Changes to a minibinder against KefF

The target was KefF, the glutathione-regulated potassium-efflux system ancillary protein from Pseudomonadota.

Target sequence: MAKIVVLTAHPYPDRSRAHRVLVDAIRDLPDVDVRSLYGRYPDFDIDVAAEQAALESASLVVWLHPIFWYGVPSLLKHWFDQVLTNGWAHGKGGRALAGKDCLWVVTTGGDGESYSEKGRHERPFTDYMPPIEHTARYCGMKWLEPHVLHGAHKVDDGVIADAAARLRAQLAG

Starting binder sequence: MMSEEELREKLKKVVREFLKEYEGKDEIDDDEVELVVKNLAKEFGPDELIEEVANSTPEELFYMLDFTFQQ

In silico complex, binder last:
């Protein structure tokens, strides 16, 4: 069973080279299971038992997605709601995720400068992290330093390749 | 009807107006417009992008860009 489970959540992955390059950089690594949520569940009918089973042996859970409206895409939010059940992920006896590492890997359309007090998004990107971080921590996971790639449609290919190489190195090693 | 060159110019105009709004600027450098158009061609596929431009009004292309860029 895979030691690293990567949940990818892009509804239109062929419209984002950043998403594709990041995913392609890691899909061939040993002990990595890449699970495309929109590919598996285009109708939002999540197989909760299958998702929970995929996570059981993992030591690292990765959430890899674009930022949509300062948060997760709708199907990843649905995955949280459906899969992170009381008695499994949290609550009495719910220790299935306890002690696992959690890595957030995200892209934004806005550049880093837009995530500032005077920028379009009015605050640093780190101010948008707490809801997702606390979801992980509430389930007993260890929140690792996220990978954030800003300006996904505006940066050159070298910037994306460097980000992908850093992600690959972390998961490989 | 429109040549590929004419369609590319149509796309550049829409990209420029989109980036002005998206970045909150009165002007966008030509180099930035060119880079975004180049990136879109890589993301869509160059032939697929030209077909989309040919079959879309400027307003439809603007909505496509708005949907594509995210926050």
């Amino acid at each position: 069973m895979a030691k690293i489970v990567v949940l990818t959540a892009h509804p239109y992955p062929d419209r984002s080279r950043a998403h594709r390059v990041l995913v392609d950089a890691i899909r061939d690594l040993p002990d990595v299971d890449v699970r495309s949520l929109y590919g598996r569940y285009p109708d939002f009918d999540i197989d909760v038992a299958a998702e929970q089973a995929a996570l059981e042996s993992a030591s690292l859970v990765v959430w890899l997605h674009p930022i949509f409206w300062y948060g997760v895409p709708s199907l990843l939010k649905h995955w949280f709601d459906q899969v992170l059940t009381n008695g499994w992920a949290h609550g009495k006896g719910g220790r299935a995720l306890a002690g696992k590492d959690c890595l957030w890997v995200v892209t934004t359309g806005g550049d880093g400068e837009s995530y500032s007090e005077k920028g379009r998004h009015e605050r640093p990107f780190t101010d948008y992290m707490p809801p997702i971080e606390h979801t992980a921590r509430y389930c007993g996971m260890k929140w690792l330093e996220p990978h954030v790639l800003h300006g996904a449609h505006k940066v050159d290919d070298g910037v994306i390749a460097d980000a992908a190489a850093r992600l690959r190195a972390q998961l490989a090693g | 009807m429109m040549s590929e060159e004419e369609l590319r110019e149509k796309l550049k105009k829409v990209v420029r107006e989109f980036l002005k709004e998206y970045e909150g600027k009165d002007e966008i450098d030509d180099d930035e417009v060119e880079l975004v158009v180049k990136n879109l061609a890589k993301e869509f596929g160059p032939d697929e992008l030209i077909e989309e431009v040919a079959n879309s009004t400027p307003e439809e292309l603007f909505y496509m860009l708005d949907f594509t860029f995210q926050q």

All structures and effects described here were predicted by computation, not measured.

1. The first mutant combined Gly24→Leu and Thr68→Leu. The binder's loop residue Gly24 had no lasting contact, while Thr68 in helix 4 lay against target His153 and hydrogen-bonded to it through the backbone. The modelled interaction got stronger, and this mutant became the incumbent. Leu24 reached target Arg120, and Leu68 added target Arg15 while keeping the His153 contacts. Either leucine may have helped by covering an arginine's hydrocarbon stem.

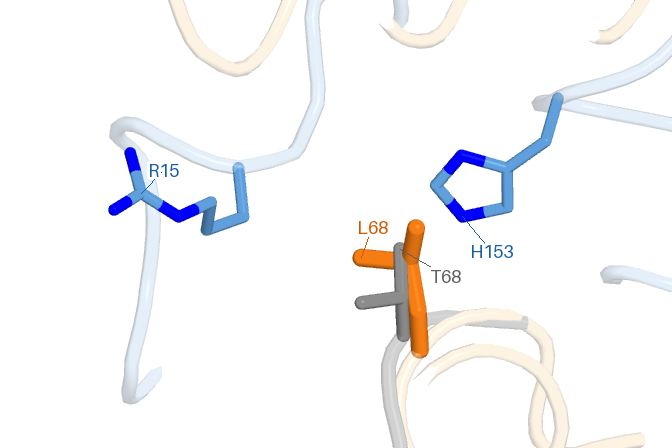
Thr68→Leu, with the old side chain gray, the new one orange, and target Arg15 and His153 blue. In every panel, a dashed line is a polar contact in that particular model; the text follows the consensus of the predictions, so the two can differ.

2. Tyr22→Ile in helix 1 came with Ala54→Ser in helix 3. The tyrosine rested on target Gly109 and Gly110, hydrogen-bonding to the latter's backbone; the alanine had no steady partner. The predicted interaction became much weaker, and the incumbent stayed. The mutant could not be placed reliably, perhaps because branched isoleucine fitted the glycines less well than a flat ring.

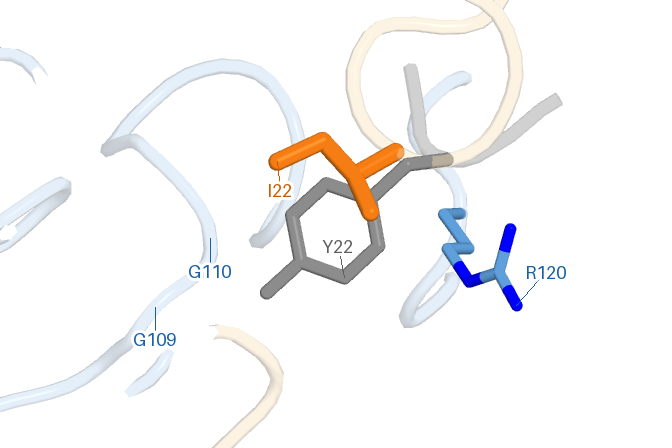
Tyr22→Ile beside target Gly109, Gly110 and Arg120.

3. Leu35→Glu was paired with Phe69→Gly. In helix 2, Leu35 touched target Lys154, Val155 and Asp156; in helix 4, Phe69 met target His153 and Lys154. The pair greatly weakened the modelled interaction and was dropped. No dependable complex emerged. Repulsion from Asp156 or loss of the ring could each have contributed.

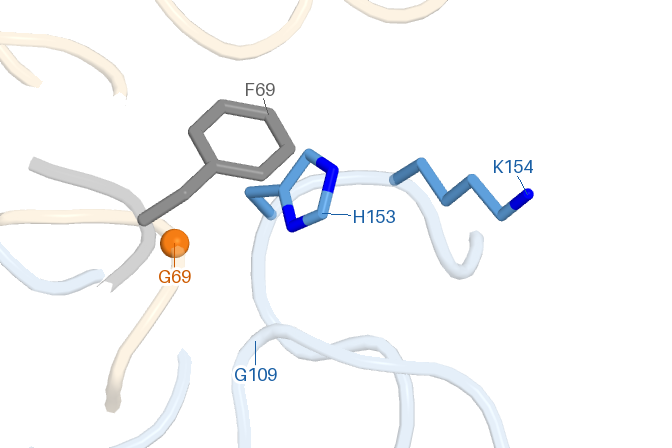
Phe69→Gly with target Gly109, His153 and Lys154.

4. Leu24→Lys changed the loop residue lying against target Arg120. A stronger computed interaction made this the new incumbent. Lysine kept that contact, and binder Tyr22 gained packing with Arg120 and a hydrogen bond to the backbone of target Gly109. The benefit may have been indirect, since lysine's own contact did not explain it.

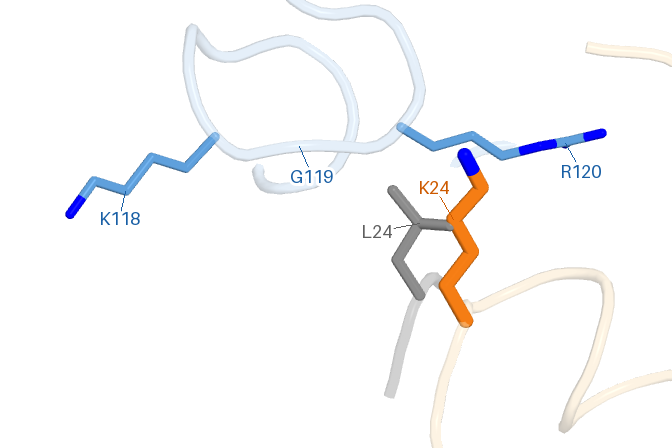
Leu24→Lys near target Lys118, Gly119 and Arg120.

5. Phe44→Asp replaced a helix 2 ring that leaned on target Arg15. The modelled interaction was far weaker, so phenylalanine stayed. The mutant's position was uncertain. Although aspartate can pair with arginine, charge apparently could not substitute for a broad aromatic face.

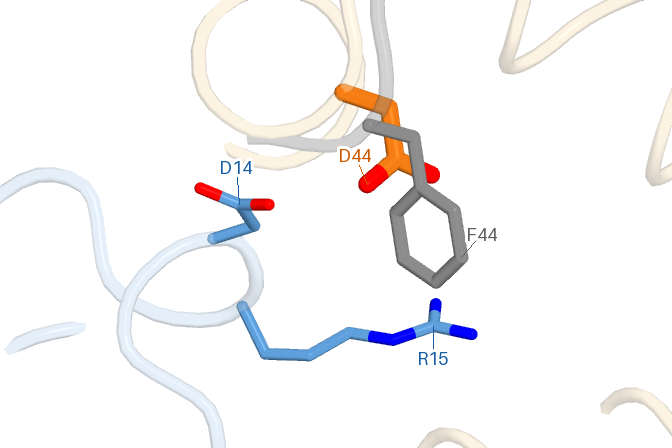
Phe44→Asp next to target Asp14 and Arg15.

6. Phe69→Asn altered the helix 4 contact with target His153 and Lys154. Predicted binding weakened sharply, and the change was discarded. No trustworthy arrangement was found. Asparagine, like glycine earlier, probably lacked the nonpolar surface to cover the histidine ring and lysine stem.

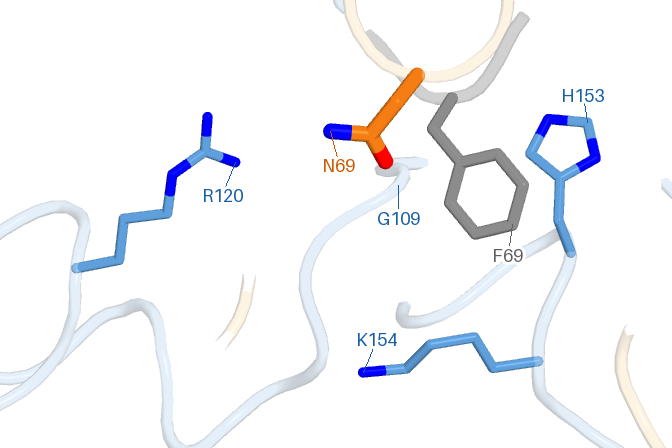
Phe69→Asn, overlaid on the earlier design's pose, with target Gly109, Arg120, His153 and Lys154.

7. Phe44→Val revisited the ring against target Arg15. The incumbent held, as the modelled interaction got much weaker. Valine only grazed the arginine, and the losses elsewhere included binder Glu48's salt bridge to it. Hydrophobicity seemed insufficient without the ring's reach.

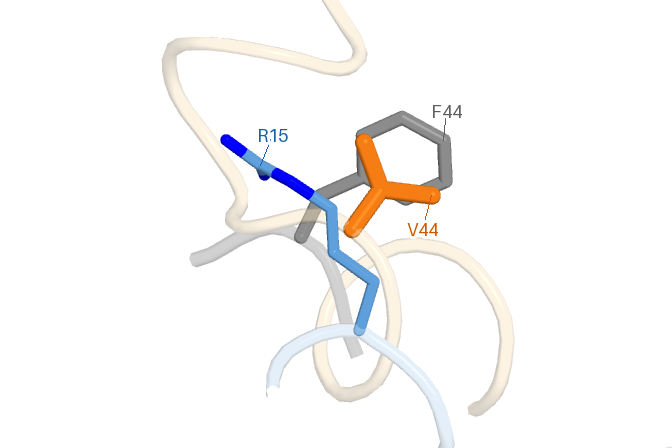
Phe44→Val and target Arg15.

8. Glu43→Gly removed a helix 2 side chain that touched target Arg15 and Ser16, formed a salt bridge with Arg17 and hydrogen-bonded to His153. The computed interaction weakened, and glycine was not kept. It offered only a backbone hydrogen bond to target Arg20, suggesting that a carboxylate was useful in this basic patch.

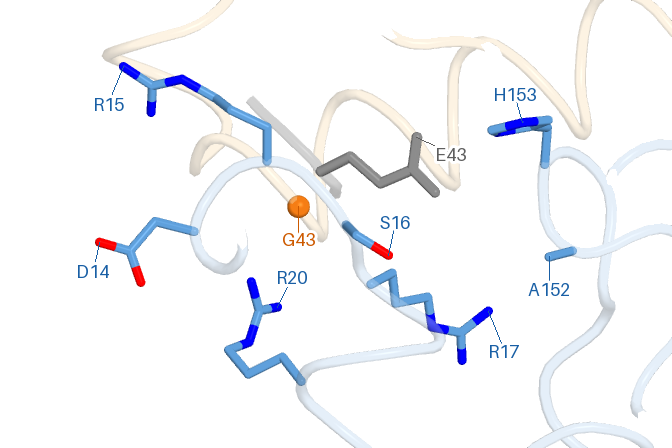
Glu43→Gly among target Arg15, Ser16, Arg17, Arg20 and His153.

9. Leu35→Asp changed a residue that now only brushed target Lys154 and Asp156. This mutant was set aside with a much weaker predicted interaction. It had no reliable placement. Both acids tried here may have been repelled by Asp156, and aspartate also tends to destabilize helices.

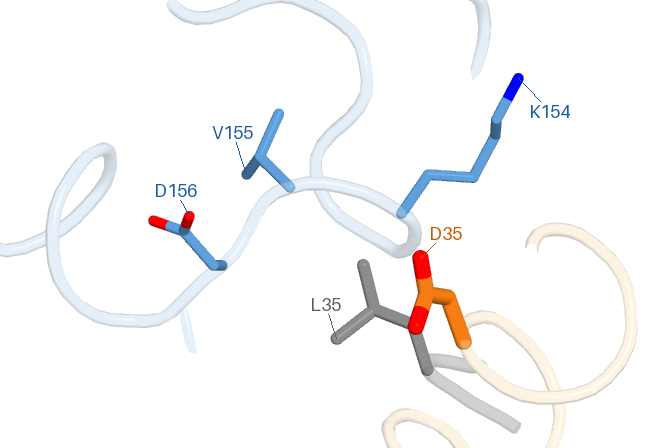
Leu35→Asp alongside target Lys154, Val155 and Asp156.

10. Glu32→Arg reversed a helix 2 charge in marginal contact with target Lys154. The modelled interaction weakened greatly, leaving the incumbent in place. The new contacts could not be established, but arginine plausibly turned attraction to the lysine into repulsion.

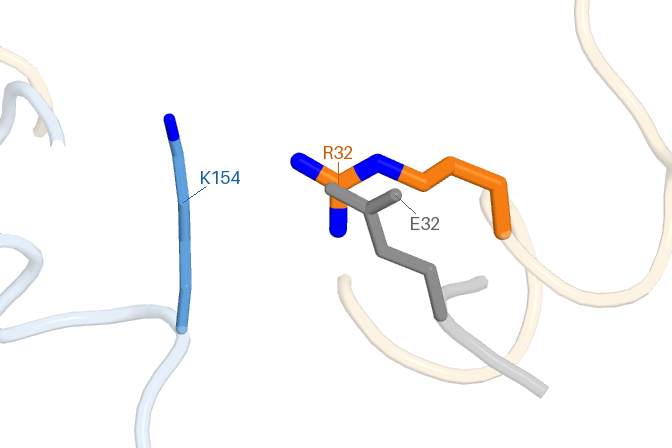
Glu32→Arg with target Lys154.

11. Glu21→Trp replaced a helix 1 residue that had no persistent target contact in the incumbent. The predicted interaction grew stronger, and the change was carried forward. Tryptophan lay against target Arg120, and the backbones of binder Trp21 and Tyr22 hydrogen-bonded to that arginine. The indole, well suited to a positively charged neighbor, may have steadied it.

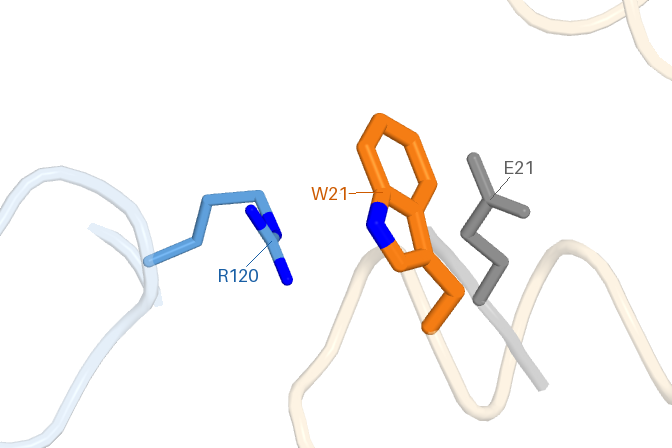
Glu21→Trp beside target Arg120.

12. Tyr22→Ile and Phe44→Val were combined. The tyrosine contacted target Gly109, Gly110 and Arg120, and the phenylalanine target Arg15. Together they made the modelled interaction far weaker, and neither was kept. The binder's placement was unresolved. Valine had been costly alone, so isoleucine's share could not be judged.

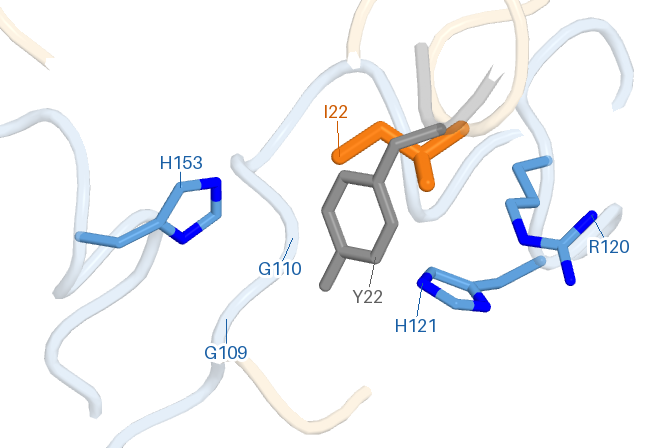
Tyr22→Ile amid target Gly109, Gly110, Arg120, His121 and His153.

13. Tyr22→Ile was next joined by Lys24→Leu. The tyrosine sat on target Gly109 and Gly110, and the lysine on target Arg120. Computed binding came out much weaker, so the incumbent remained. No credible complex formed. Leu24 had been tolerated earlier, which pointed toward Ile22 as the main cause, though it was never tested alone.

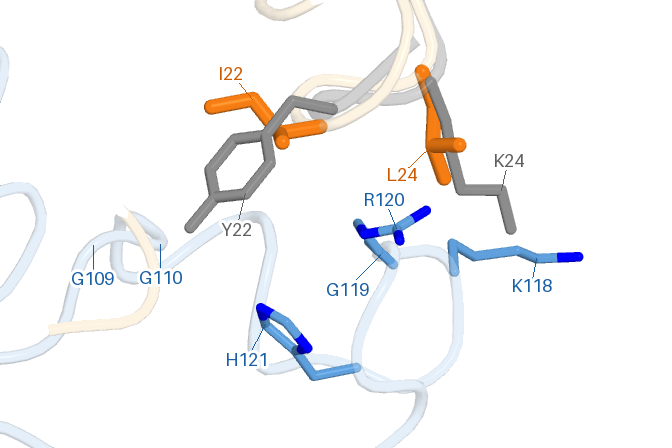
Tyr22→Ile and Lys24→Leu with target Gly109, Gly110 and Lys118 through His121.

14. Glu23→Asp and Glu43→Asp shortened two acids. Binder Glu23 in helix 1 formed a salt bridge with target Lys154, close to the like charge of target Asp111; binder Glu43 engaged target Arg15, Arg17 and His153. The modelled interaction strengthened, giving a new incumbent. Asp23 kept the same partners. Asp43 exchanged the Arg17 salt bridge for a hydrogen bond to that residue's backbone, and the binder backbone at positions 42 and 43 bonded to target Arg20. The shorter acid may have let helix 2 settle closer, but neither change was isolated.

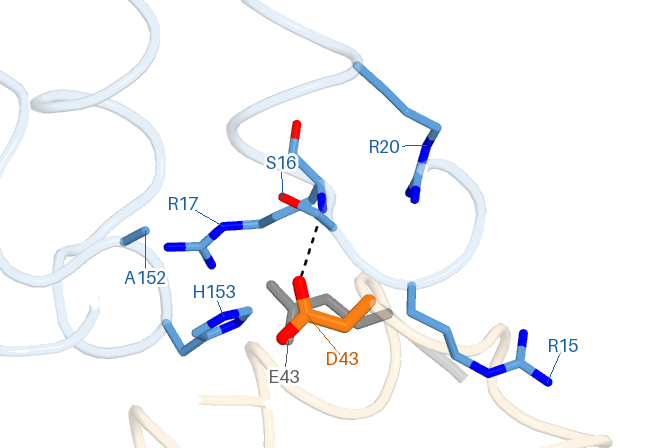
Glu43→Asp near target Arg15, Arg17, Arg20 and His153.

15. Asp43→Trp accompanied Gln70→Glu. The aspartate contacted target Arg15, Arg17, Arg20 and His153, while the glutamine, in the binder's terminal loop, touched target Phe68. A far weaker predicted interaction ruled out the pair. With no dependable structure, crowding by tryptophan and a charge placed against a nonpolar ring both remained possible causes.

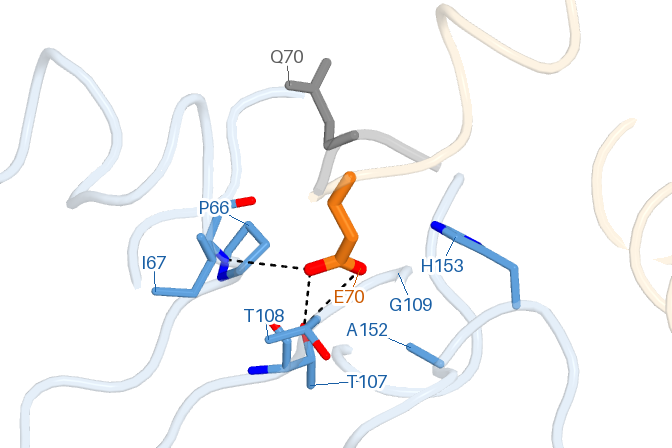
Gln70→Glu with target Pro66, Ile67, Thr107, Thr108 and His153.

16. Lys42→Ile changed a helix 2 residue that touched target Arg17, formed a salt bridge with Asp157 and bonded through its backbone to Arg20. The modelled interaction became much weaker, and lysine stayed. Isoleucine retained only the Arg17 contact, and binder Asp43 lost its hydrogen bond to target His153. The salt bridge had probably helped anchor this helix.

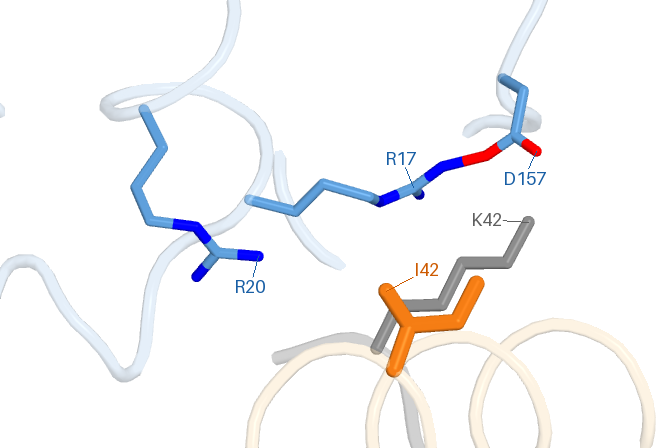
Lys42→Ile beside target Arg17, Arg20 and Asp157.

17. Phe44→Tyr added a hydroxyl to the ring on target Arg15. The predicted interaction was essentially unchanged, and the incumbent was retained. Tyrosine preserved the packing and added a backbone hydrogen bond to Arg15, consistent with the ring being what mattered.

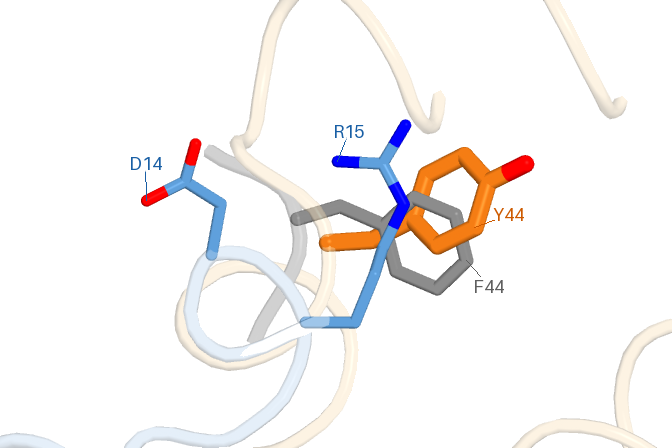
Phe44→Tyr next to target Asp14 and Arg15.

The best design was mutant 14, whose modelled interaction was far stronger than the starting binder's. It carried Glu21→Trp, Glu23→Asp, Gly24→Lys, Glu43→Asp and Thr68→Leu.

Final sequence: MMSEEELREKLKKVVREFLKWYDKKDEIDDDEVELVVKNLAKDFGPDELIEEVANSTPEELFYMLDFLFQQ

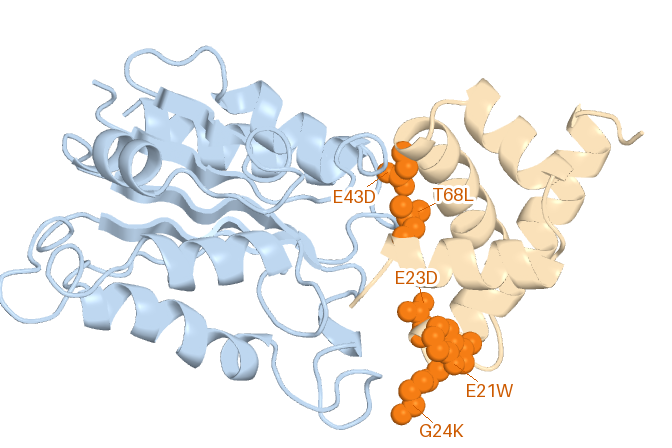
The whole final complex, with the target pale blue, the binder pale orange and side chains differing from the start as orange spheres.

The predictions favored aromatic binder residues: Trp21 against target Arg120, phenylalanine or tyrosine at 44 against target Arg15, Phe69 against target His153 and Lys154, and probably Tyr22 over target Gly109 and Gly110. They preferred lysine at binder position 24, with leucine at 68 a possible help.

They also favored matched polar groups along binder helix 2: Glu32 facing target Lys154, Lys42 facing target Asp157, and an acid at 43 beside target Arg17 and His153. Binder Asn39 and Gln71 hydrogen-bonded to the target backbone but were never varied. The changes to avoid, by these predictions, were trading the interface rings for smaller side chains, putting an acid at 35, reversing the charge at 32, and removing it at 42 or 43.